# A nanobody against an MpsC domain

The surface covered by this nanobody is a patch of β-strands and neighbouring helix, where acidic side chains lie among nonpolar ones. It belongs to a Bacillota protein, the Na+-translocating membrane potential-generating system MpsC domain-containing protein. All structures and outcomes described here come from structure prediction, with no measurement of binding.

Target sequence: MTKERMNAIRIIDELIAYFFAQQITDINIDLDYGLSQTEISVQGPCKEEPADLDQLEDVLNSERQEELEEYYSSLLGENRNYHELNLLGALVDGADITFDNQQLSITVYRKRS

Starting nanobody: QVQLQESGGGLVQAGGSLRLSCAASGTFSIINTMGWYRQAPGKERELVASISRYDFTKYADSVKGRFTISRDNAKNTVYLQMNSLKPEDTAVYYCAVTVRRSPGSYGSTTYWGQGTQVTVSS

Modelled complex:
């Protein structure tokens, strides 16, 4: 499995974990795994706006750090309980978060290196 | 309240080019997504192209390789360069802009332009 495919799987895993933490189990996932970019969108019903969306926004829209990406890629599988937003921020180049009409939607973007 | 100023439509011969533009102004926190939809007579409105605030793009299969979307965040303007136009591209083209309504809120609203006619003669 290529490094980029592994990273896409890891991103989806962390997004689903975030949704589960918000008690969202009716989840729709859209993966657009292109030649030069990956876009992942996850959405589901959510009664109340999650309290940590500002923190999530900041982490997901911080500059991606190649050193952290390499570190977390080497730990995949051994850190099975890891749900930190910092891992997600290390793997993505930006995100759009919306919460409207009791629907949470997170779309993340990653450029291929 | 957001207002959209569209321009660039018109009549062109097949194989020709047009460039659409749409400038957003008004009160908003962040413009998330800008794009273009089109609707031909008797058909449903369809996505043509969209671009995120991180310059990630999507295109309808029917326009890939011929159309290019871009945005200028300093001017809050989106552009659609349409090359190698075909008669089936004839439609009303609508600018669509999705904004985050206010600071500290994650609600979003999509605003639509009034539409500009693009007609491609054979």
């Amino acid at each position: 499995m290529t490094k980029e495919r592994m990273n896409a799987i890891r991103i989806i895993d962390e997004l689903i974990a975030y949704f589960f933490a918000q008690q969202i189990t009716d989840i729709n996932i859209d993966l657009d795994y292109g030649l030069s970019q990956t876009e992942i969108s996850v959405q589901g019903p959510c009664k109340e706006e999650p309290a940590d969306l500002d923190q999530l926004e900041d982490v997901l829209n911080s500059e991606r750090q190649e050193e952290l990406e390499e570190y977390y890629s080497s730990l995949l599988g051994e850190n099975r309980n890891y749900h930190e937003l910092n891992l997600l921020g290390a793997l993505v180049d930006g995100a759009d978060i919306t919460f409207d009409n009791q629907q949470l939607s997170i779309t993340v973007y990653r450029k291929r290196s | 309240q957001v207002q959209l100023q569209e321009s660039g439509g018109g009549l062109v011969q097949a194989g020709g080019s047009l460039r659409l533009s749409c400038a957003a102004s008004g009160t908003f926190s962040i413009i998330n997504t800008m794009g273009w939809y089109r609707q031909a007579p008797g058909k449903e409105r369809e996505l043509v192209a969209s671009i995120s605030r991180y310059d990630f793009t999507k295109y309808a299969d029917s326009v890939k390789g011929r159309f290019t979307i871009s945005r200028d965040n300093a001017k809050n303007t989106v552009y659609l360069q349409m090359n190698s136009l075909k008669p089936e591209d004839t439609a009303v083209y609508y600018c669509a802009v999705t904004v985050r309504r206010s600071p500290g809120s994650y609600g979003s609203t999509t605003y639509w332009g009034q539409g500009t006619q693009v007609t491609v003669s054979s």

Numbering is sequential along each chain and follows no antibody scheme. The binder's CDR3 loop lies against the target's I97–D100 strand segment and helical residues L53, D54 and E57. CDR2 covers the target's Q37, E39, N61, G94–D96 and Y109–K111, and CDR1 reaches target D96. Each design is built from, and compared with, the best so far, called the parent.

## 1. Y106K

The binder's Y106, in CDR3, packs against target L53, E57, I97, T98 and F99. It hydrogen-bonds to target D54 and the backbone of L53 and D54, and pairs backbone to backbone with F99. With lysine here, predicted affinity falls sharply, and the parent stays. No reliable binding pose emerges. A slender, charged chain is probably a poor substitute for a ring among nonpolar groups.

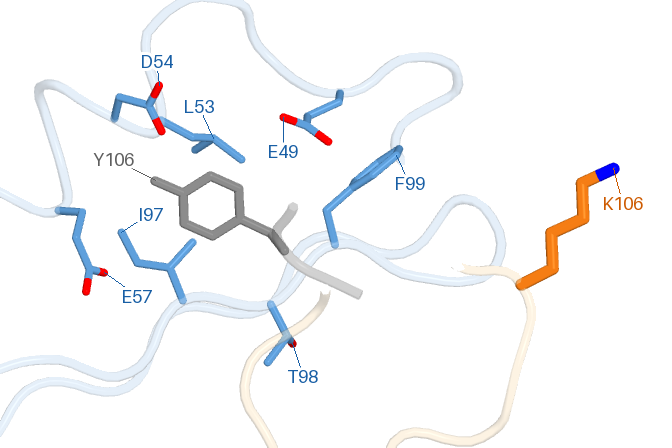
Y106K laid onto the parent's pose near target L53, E57 and F99, with the old side chain gray, the new one orange and target residues blue. Here and below, any dashes link polar atoms that lie close in one sampled model; the description keeps to bonds found in a majority of the models.

## 2. Y106F

This mutation removes only the hydroxyl that binder Y106 presents near target L53 and D54. Predicted affinity is essentially unchanged, and the parent is retained. F106 keeps most of the packing and the backbone pairing with target F99, but loses the other hydrogen bonds. Elsewhere, binder N32 and R53 lose contact with target D96, and binder Y54 with target A95. The ring appears to matter more than its hydroxyl.

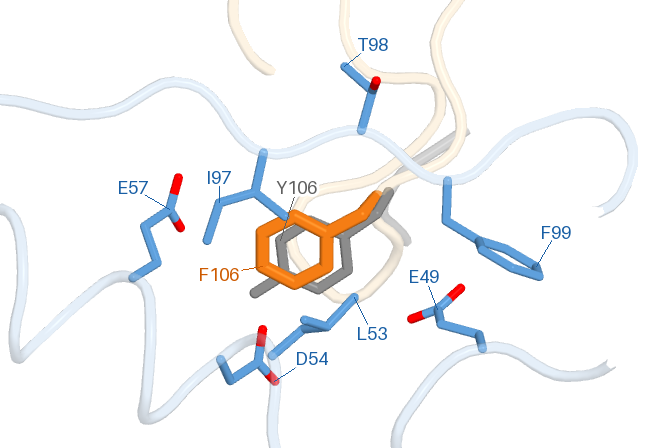
Y106F beside target L53, D54, I97 and F99.

## 3. F56V and Y106F

Binder F56, in CDR2, rests against target Q37, Y109, R110 and K111. It becomes valine, while Y106 again gives up its hydroxyl near target D54. The design underperforms badly in silico and is dropped. It cannot be placed on the target with confidence. Since Y106F alone is tolerated, F56V is the likely cause: valine may be too short to span those residues.

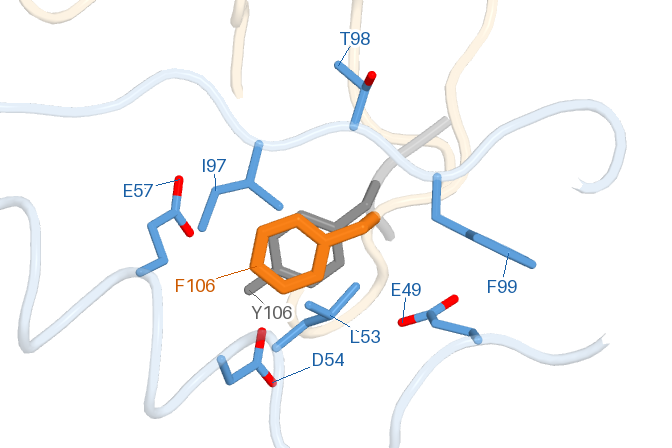
Y106F among target L53, E57, I97 and F99.

## 4. T33L

Binder T33, in CDR1, only grazes target D96. With leucine in its place, the design performs on a par with the parent in silico and is not adopted. L33 finds no consistent partner, and the backbone hydrogen bond between binder G107 and target F99 disappears. Position 33 seems peripheral.

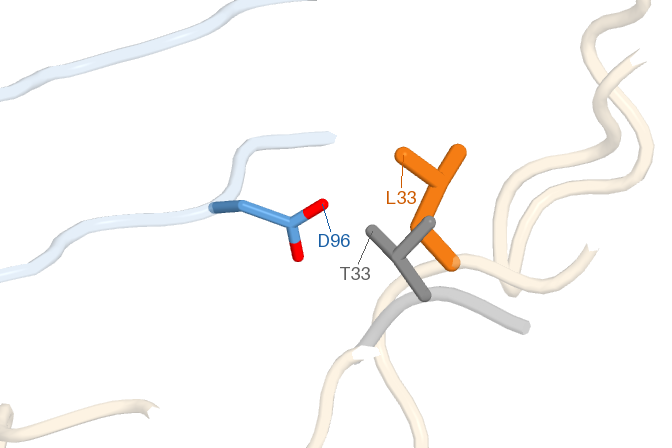
T33L near target D96.

## 5. N32E and S108F

Binder N32, in CDR1, lies against target D96, while S108, in CDR3, brushes target T98 and D100. Changing them to glutamate and phenylalanine brings a steep fall in predicted affinity, and neither is kept. The pose becomes uncertain. Glutamate could be repelled by target D96, or phenylalanine could crowd the strand, but the effects cannot be separated.

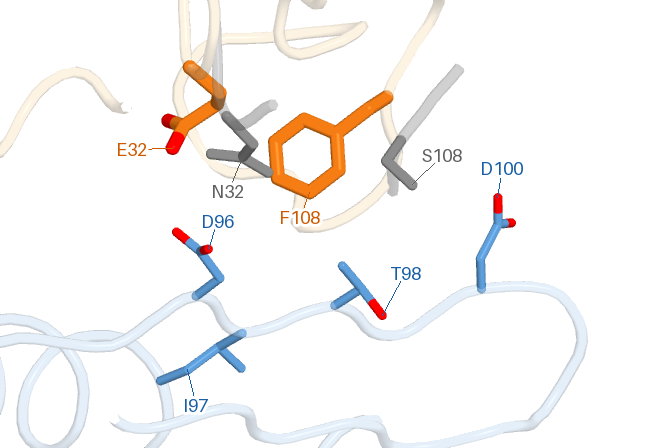
N32E and S108F along target D96, I97, T98 and D100.

## 6. R100S and R101I

In CDR3, binder R100 forms a salt bridge with target E57, and binder R101 another with target D100. When they become serine and isoleucine, predicted affinity falls, so both arginines stay. No dependable pose is found. Losing positive charge opposite an acidic surface is a plausible reason, although each arginine's share is unknown.

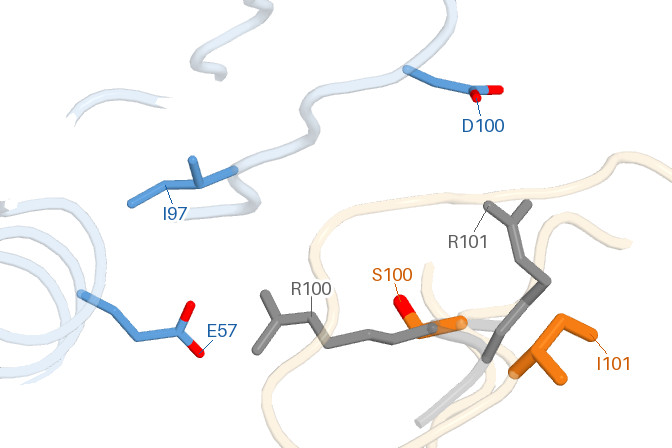
R100S and R101I with target E57, I97 and D100.

## 7. N32V and Y54F

Both mutations remove polar groups. Binder N32 touches target D96. Binder Y54, in CDR2, packs against target N61, G94, A95 and Y109, and hydrogen-bonds to N61 and the A95 backbone. The design outperforms the parent in silico and replaces it.

V32 still touches target D96, and F54 lies on target G94, A95 and Y109 without the hydrogen bonds. Also lost are the salt bridge from binder R53 to target E57 and the backbone bonds from binder T57 and G107 to target Q37 and F99. The contacts do not explain the gain. Burying less polar surface may help, but neither mutation can be credited alone.

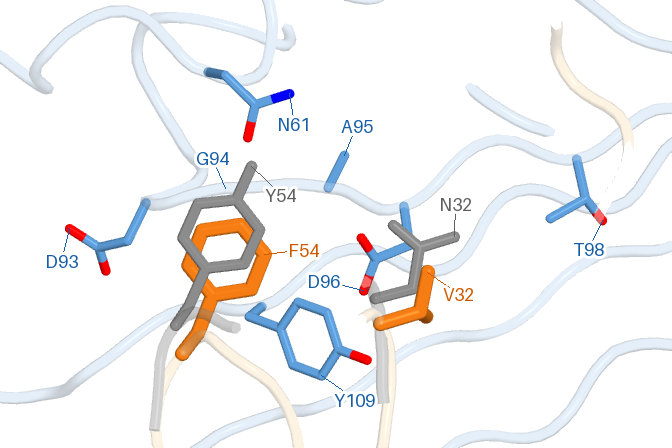
Y54F and N32V near target N61, G94, A95, D96 and Y109.

## 8. Y106L

Leucine replaces the binder ring that sits among target L53, E57, I97, T98 and F99. Predicted affinity falls a long way, and tyrosine is retained. The variant has no convincing pose. Given that phenylalanine is tolerated, the site seems to require a broad, flat side chain as well as a nonpolar one.

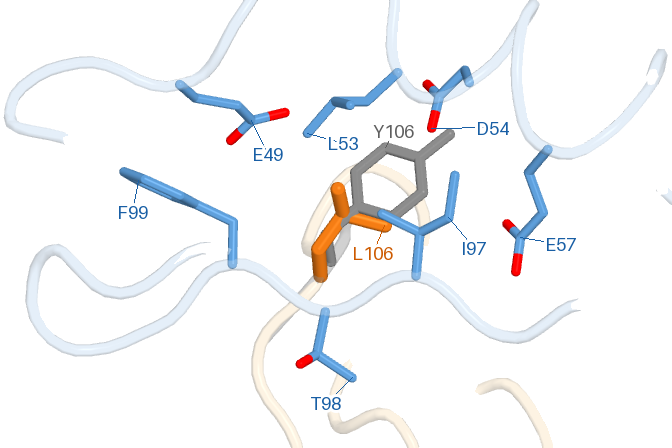
Y106L among target L53, E57, I97 and F99.

## 9. T57E

Binder T57, in CDR2, makes only marginal contact with target Q37 in the current parent. Glutamate leaves predicted affinity about level, and the parent stands. The binder's E57 forms a backbone hydrogen bond to target Q37, as threonine did in the starting design. Such a bond needs no particular side chain, which may explain the indifference.

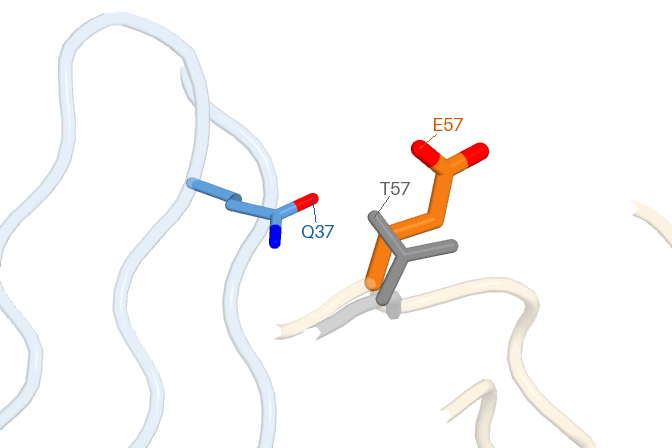
T57E next to target Q37.

## 10. R53K and S108T

Binder R53, in CDR2, forms a salt bridge with target D96 and hydrogen-bonds to the target's A95 backbone. Binder S108 lightly touches target T98 and D100. With lysine and threonine, the design underperforms in silico and is set aside.

K53 hardly reaches target D96, although T108 gains a backbone hydrogen bond to target D100, and binder Y106 a hydrogen bond to target E57. Lysine may be unable to bridge partners as arginine's branched guanidinium does, but a cost from S108T cannot be excluded.

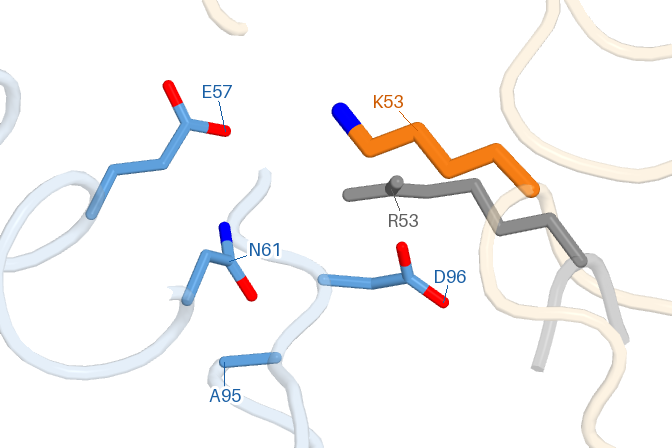
R53K with target E57, N61, A95 and D96.

## 11. F54K

Binder F54 covers target G94, A95 and Y109. Substituting lysine makes predicted affinity fall heavily, and the parent is unchanged. No trustworthy pose results. Glycine and alanine leave a shallow surface that probably suits a ring and offers little to a charged amine.

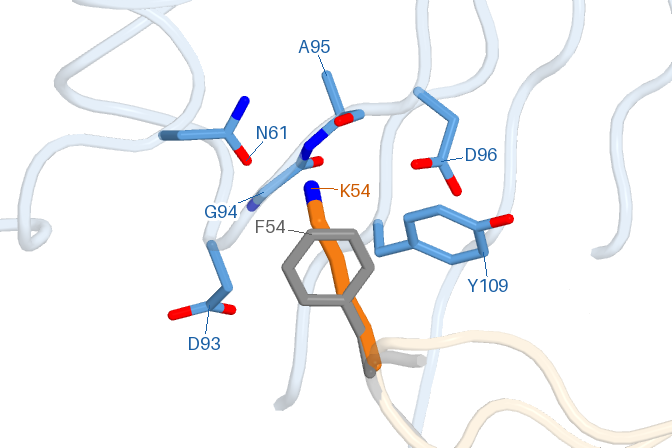
F54K laid onto the parent's pose near target G94, A95 and Y109.

## 12. F54P and G107M

Proline replaces the binder ring on target G94, A95 and Y109, and methionine replaces CDR3's G107, which skims target F99 and D100. In silico, the pair underperforms by a wide margin and is discarded. The binder's position is unresolved. Proline removes the ring and constrains the backbone, while methionine adds bulk beside the target strand, so either could be responsible.

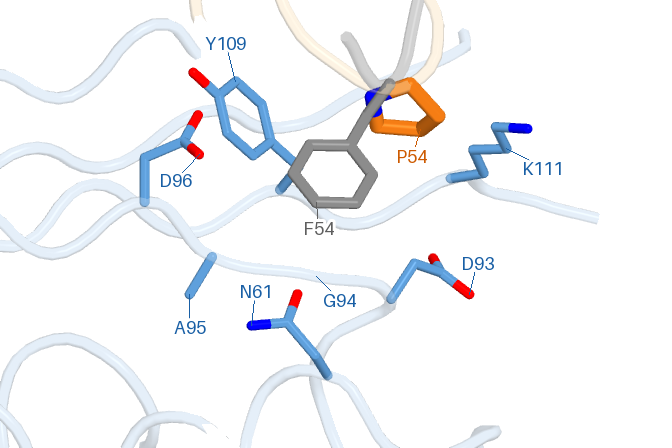
F54P laid onto the parent's pose near target G94, A95 and Y109.

## 13. Y106V

Valine takes the place of binder Y106, whose ring spans the target from helical L53 to F99 on the strand. The fall in predicted affinity is large, and the mutation is not carried forward. A credible pose is lacking. Valine is shorter than leucine and presumably fills even less of the ring's space.

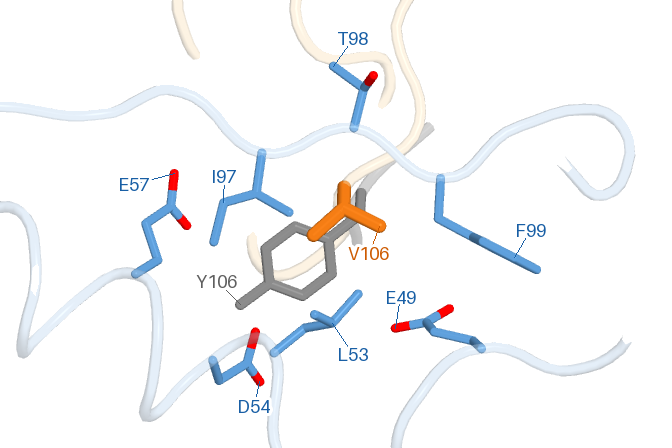
Y106V near target L53, I97 and F99.

## 14. F54L

This mutation keeps binder position 54 nonpolar but removes the ring resting on target G94, A95 and Y109. The design greatly underperforms in silico, so phenylalanine stays. The prediction settles on no firm pose. As at binder position 106, aromatic shape appears to supply something that hydrophobicity alone cannot.

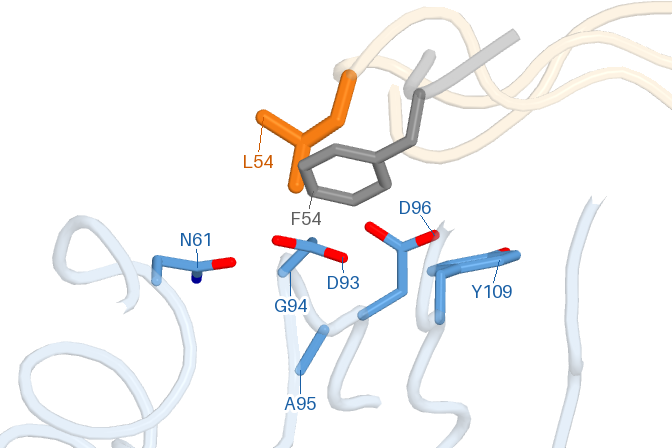
F54L over target G94, A95 and Y109.

## 15. V32Y

Binder V32 packs only against target D96. With tyrosine, predicted affinity rises, and this design becomes the parent. Y32 keeps the contact with D96, extends onto target T98 and hydrogen-bonds to the target's I97 backbone. The gain probably comes from a ring that lies along the strand and delivers a hydroxyl to exposed main chain.

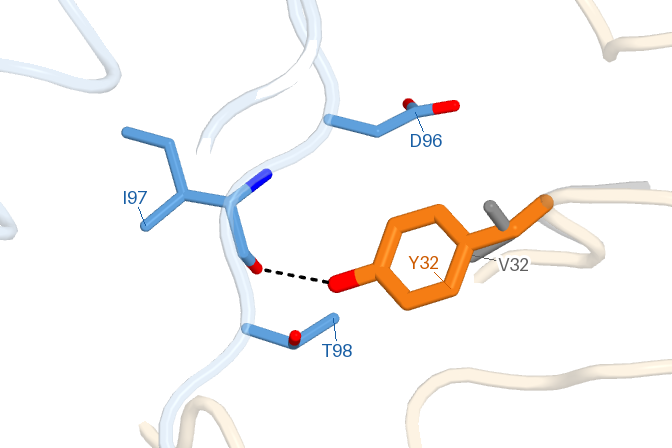
V32Y along target D96, I97 and T98.

## 16. S52R and S108R

Binder S52, in CDR2, touches target Y109, and S108 now makes a backbone hydrogen bond to target D100. When both become arginine, predicted affinity falls, and the serines are kept.

R52 stays against target Y109 and forms a salt bridge with target E39, while R108 packs against target T98 and pairs with D100. Binder R53 gains a hydrogen bond to target N61. However, binder K58 loses its salt bridge to target E39, and binder F54 and F56 lose contact with target A95 and R110, respectively. The added charges may merely compete for acids already paired, while their bulk disturbs the packing.

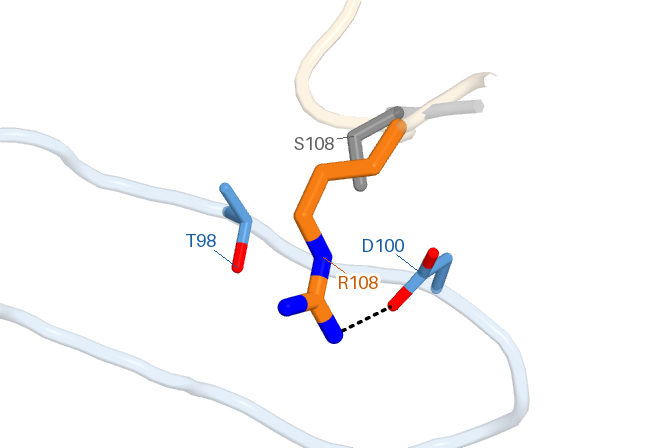
S108R beside target T98 and D100.

## 17. Y32N and Y106N

Asparagine replaces both binder Y32, which lies along target D96–T98, and Y106, which sits between target L53 and F99. The design underperforms severely in silico and is not taken further. It yields no well-defined pose. The starting design tolerates N32, whereas every nonaromatic residue tried at 106 fares poorly. Y106N is therefore the stronger suspect, though both may contribute.

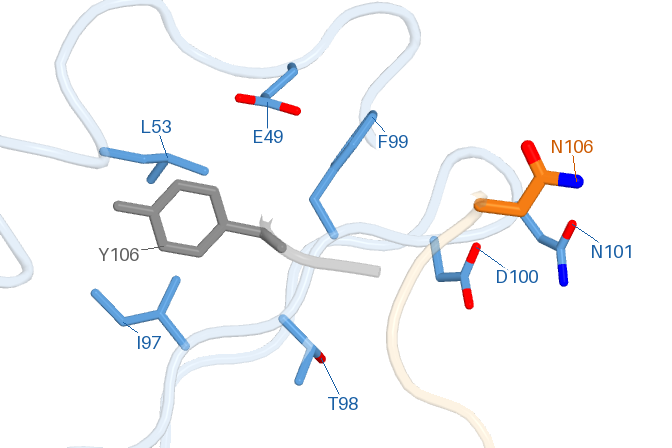
Y106N laid onto the parent's pose near target L53, I97 and F99.

## 18. Y32R

Arginine replaces the binder tyrosine that packs against target D96 and T98 and hydrogen-bonds to the I97 backbone. Predicted affinity falls steeply, and the parent holds. R32 keeps the contacts with target D96 and I97 and hydrogen-bonds to T98, while binder R53 regains its salt bridge to target E57. These contacts hardly account for so large a loss. Lost ring packing on target T98 and the cost of confining a flexible, charged chain are possible contributors.

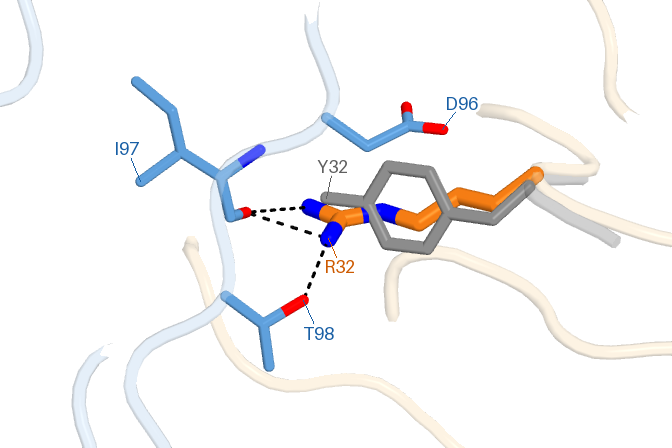
Y32R along target D96, I97 and T98.

## What this target wants from a binder

The best overall is design 15, which differs from the start by N32Y and Y54F. It far outperforms the starting nanobody in silico, although its predicted interface carries only moderate confidence.

Final nanobody: QVQLQESGGGLVQAGGSLRLSCAASGTFSIIYTMGWYRQAPGKERELVASISRFDFTKYADSVKGRFTISRDNAKNTVYLQMNSLKPEDTAVYYCAVTVRRSPGSYGSTTYWGQGTQVTVSS

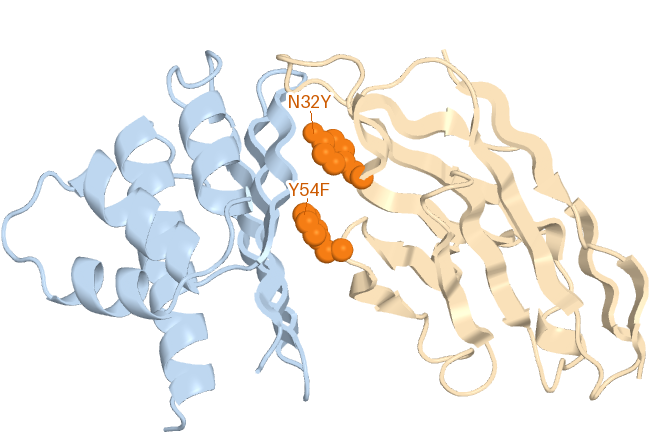
The final complex, with the target pale blue, the binder pale orange and the side chains that differ from the start as orange spheres.

The predictions favor an interface carried by aromatic rings. Binder position 106 needs tyrosine or phenylalanine between the target's helix and I97–F99 strand. Position 54 needs a ring over target G94, A95 and Y109, with phenylalanine in the best design. Tyrosine does best at binder position 32, along target D96–T98, and a paired mutation suggests keeping F56 against target Y109–K111.

Around these rings, the predictions favor retaining the salt bridges from binder R53, K58, R100 and R101 to target D96, E39, E57 and D100, respectively, although none is tested alone. Binder positions 33 and 57 tolerate the substitutions tried. The changes to avoid are aliphatic or charged replacements for the rings, and added arginines at binder position 32 or at 52 and 108 together, even though the target surface is acidic.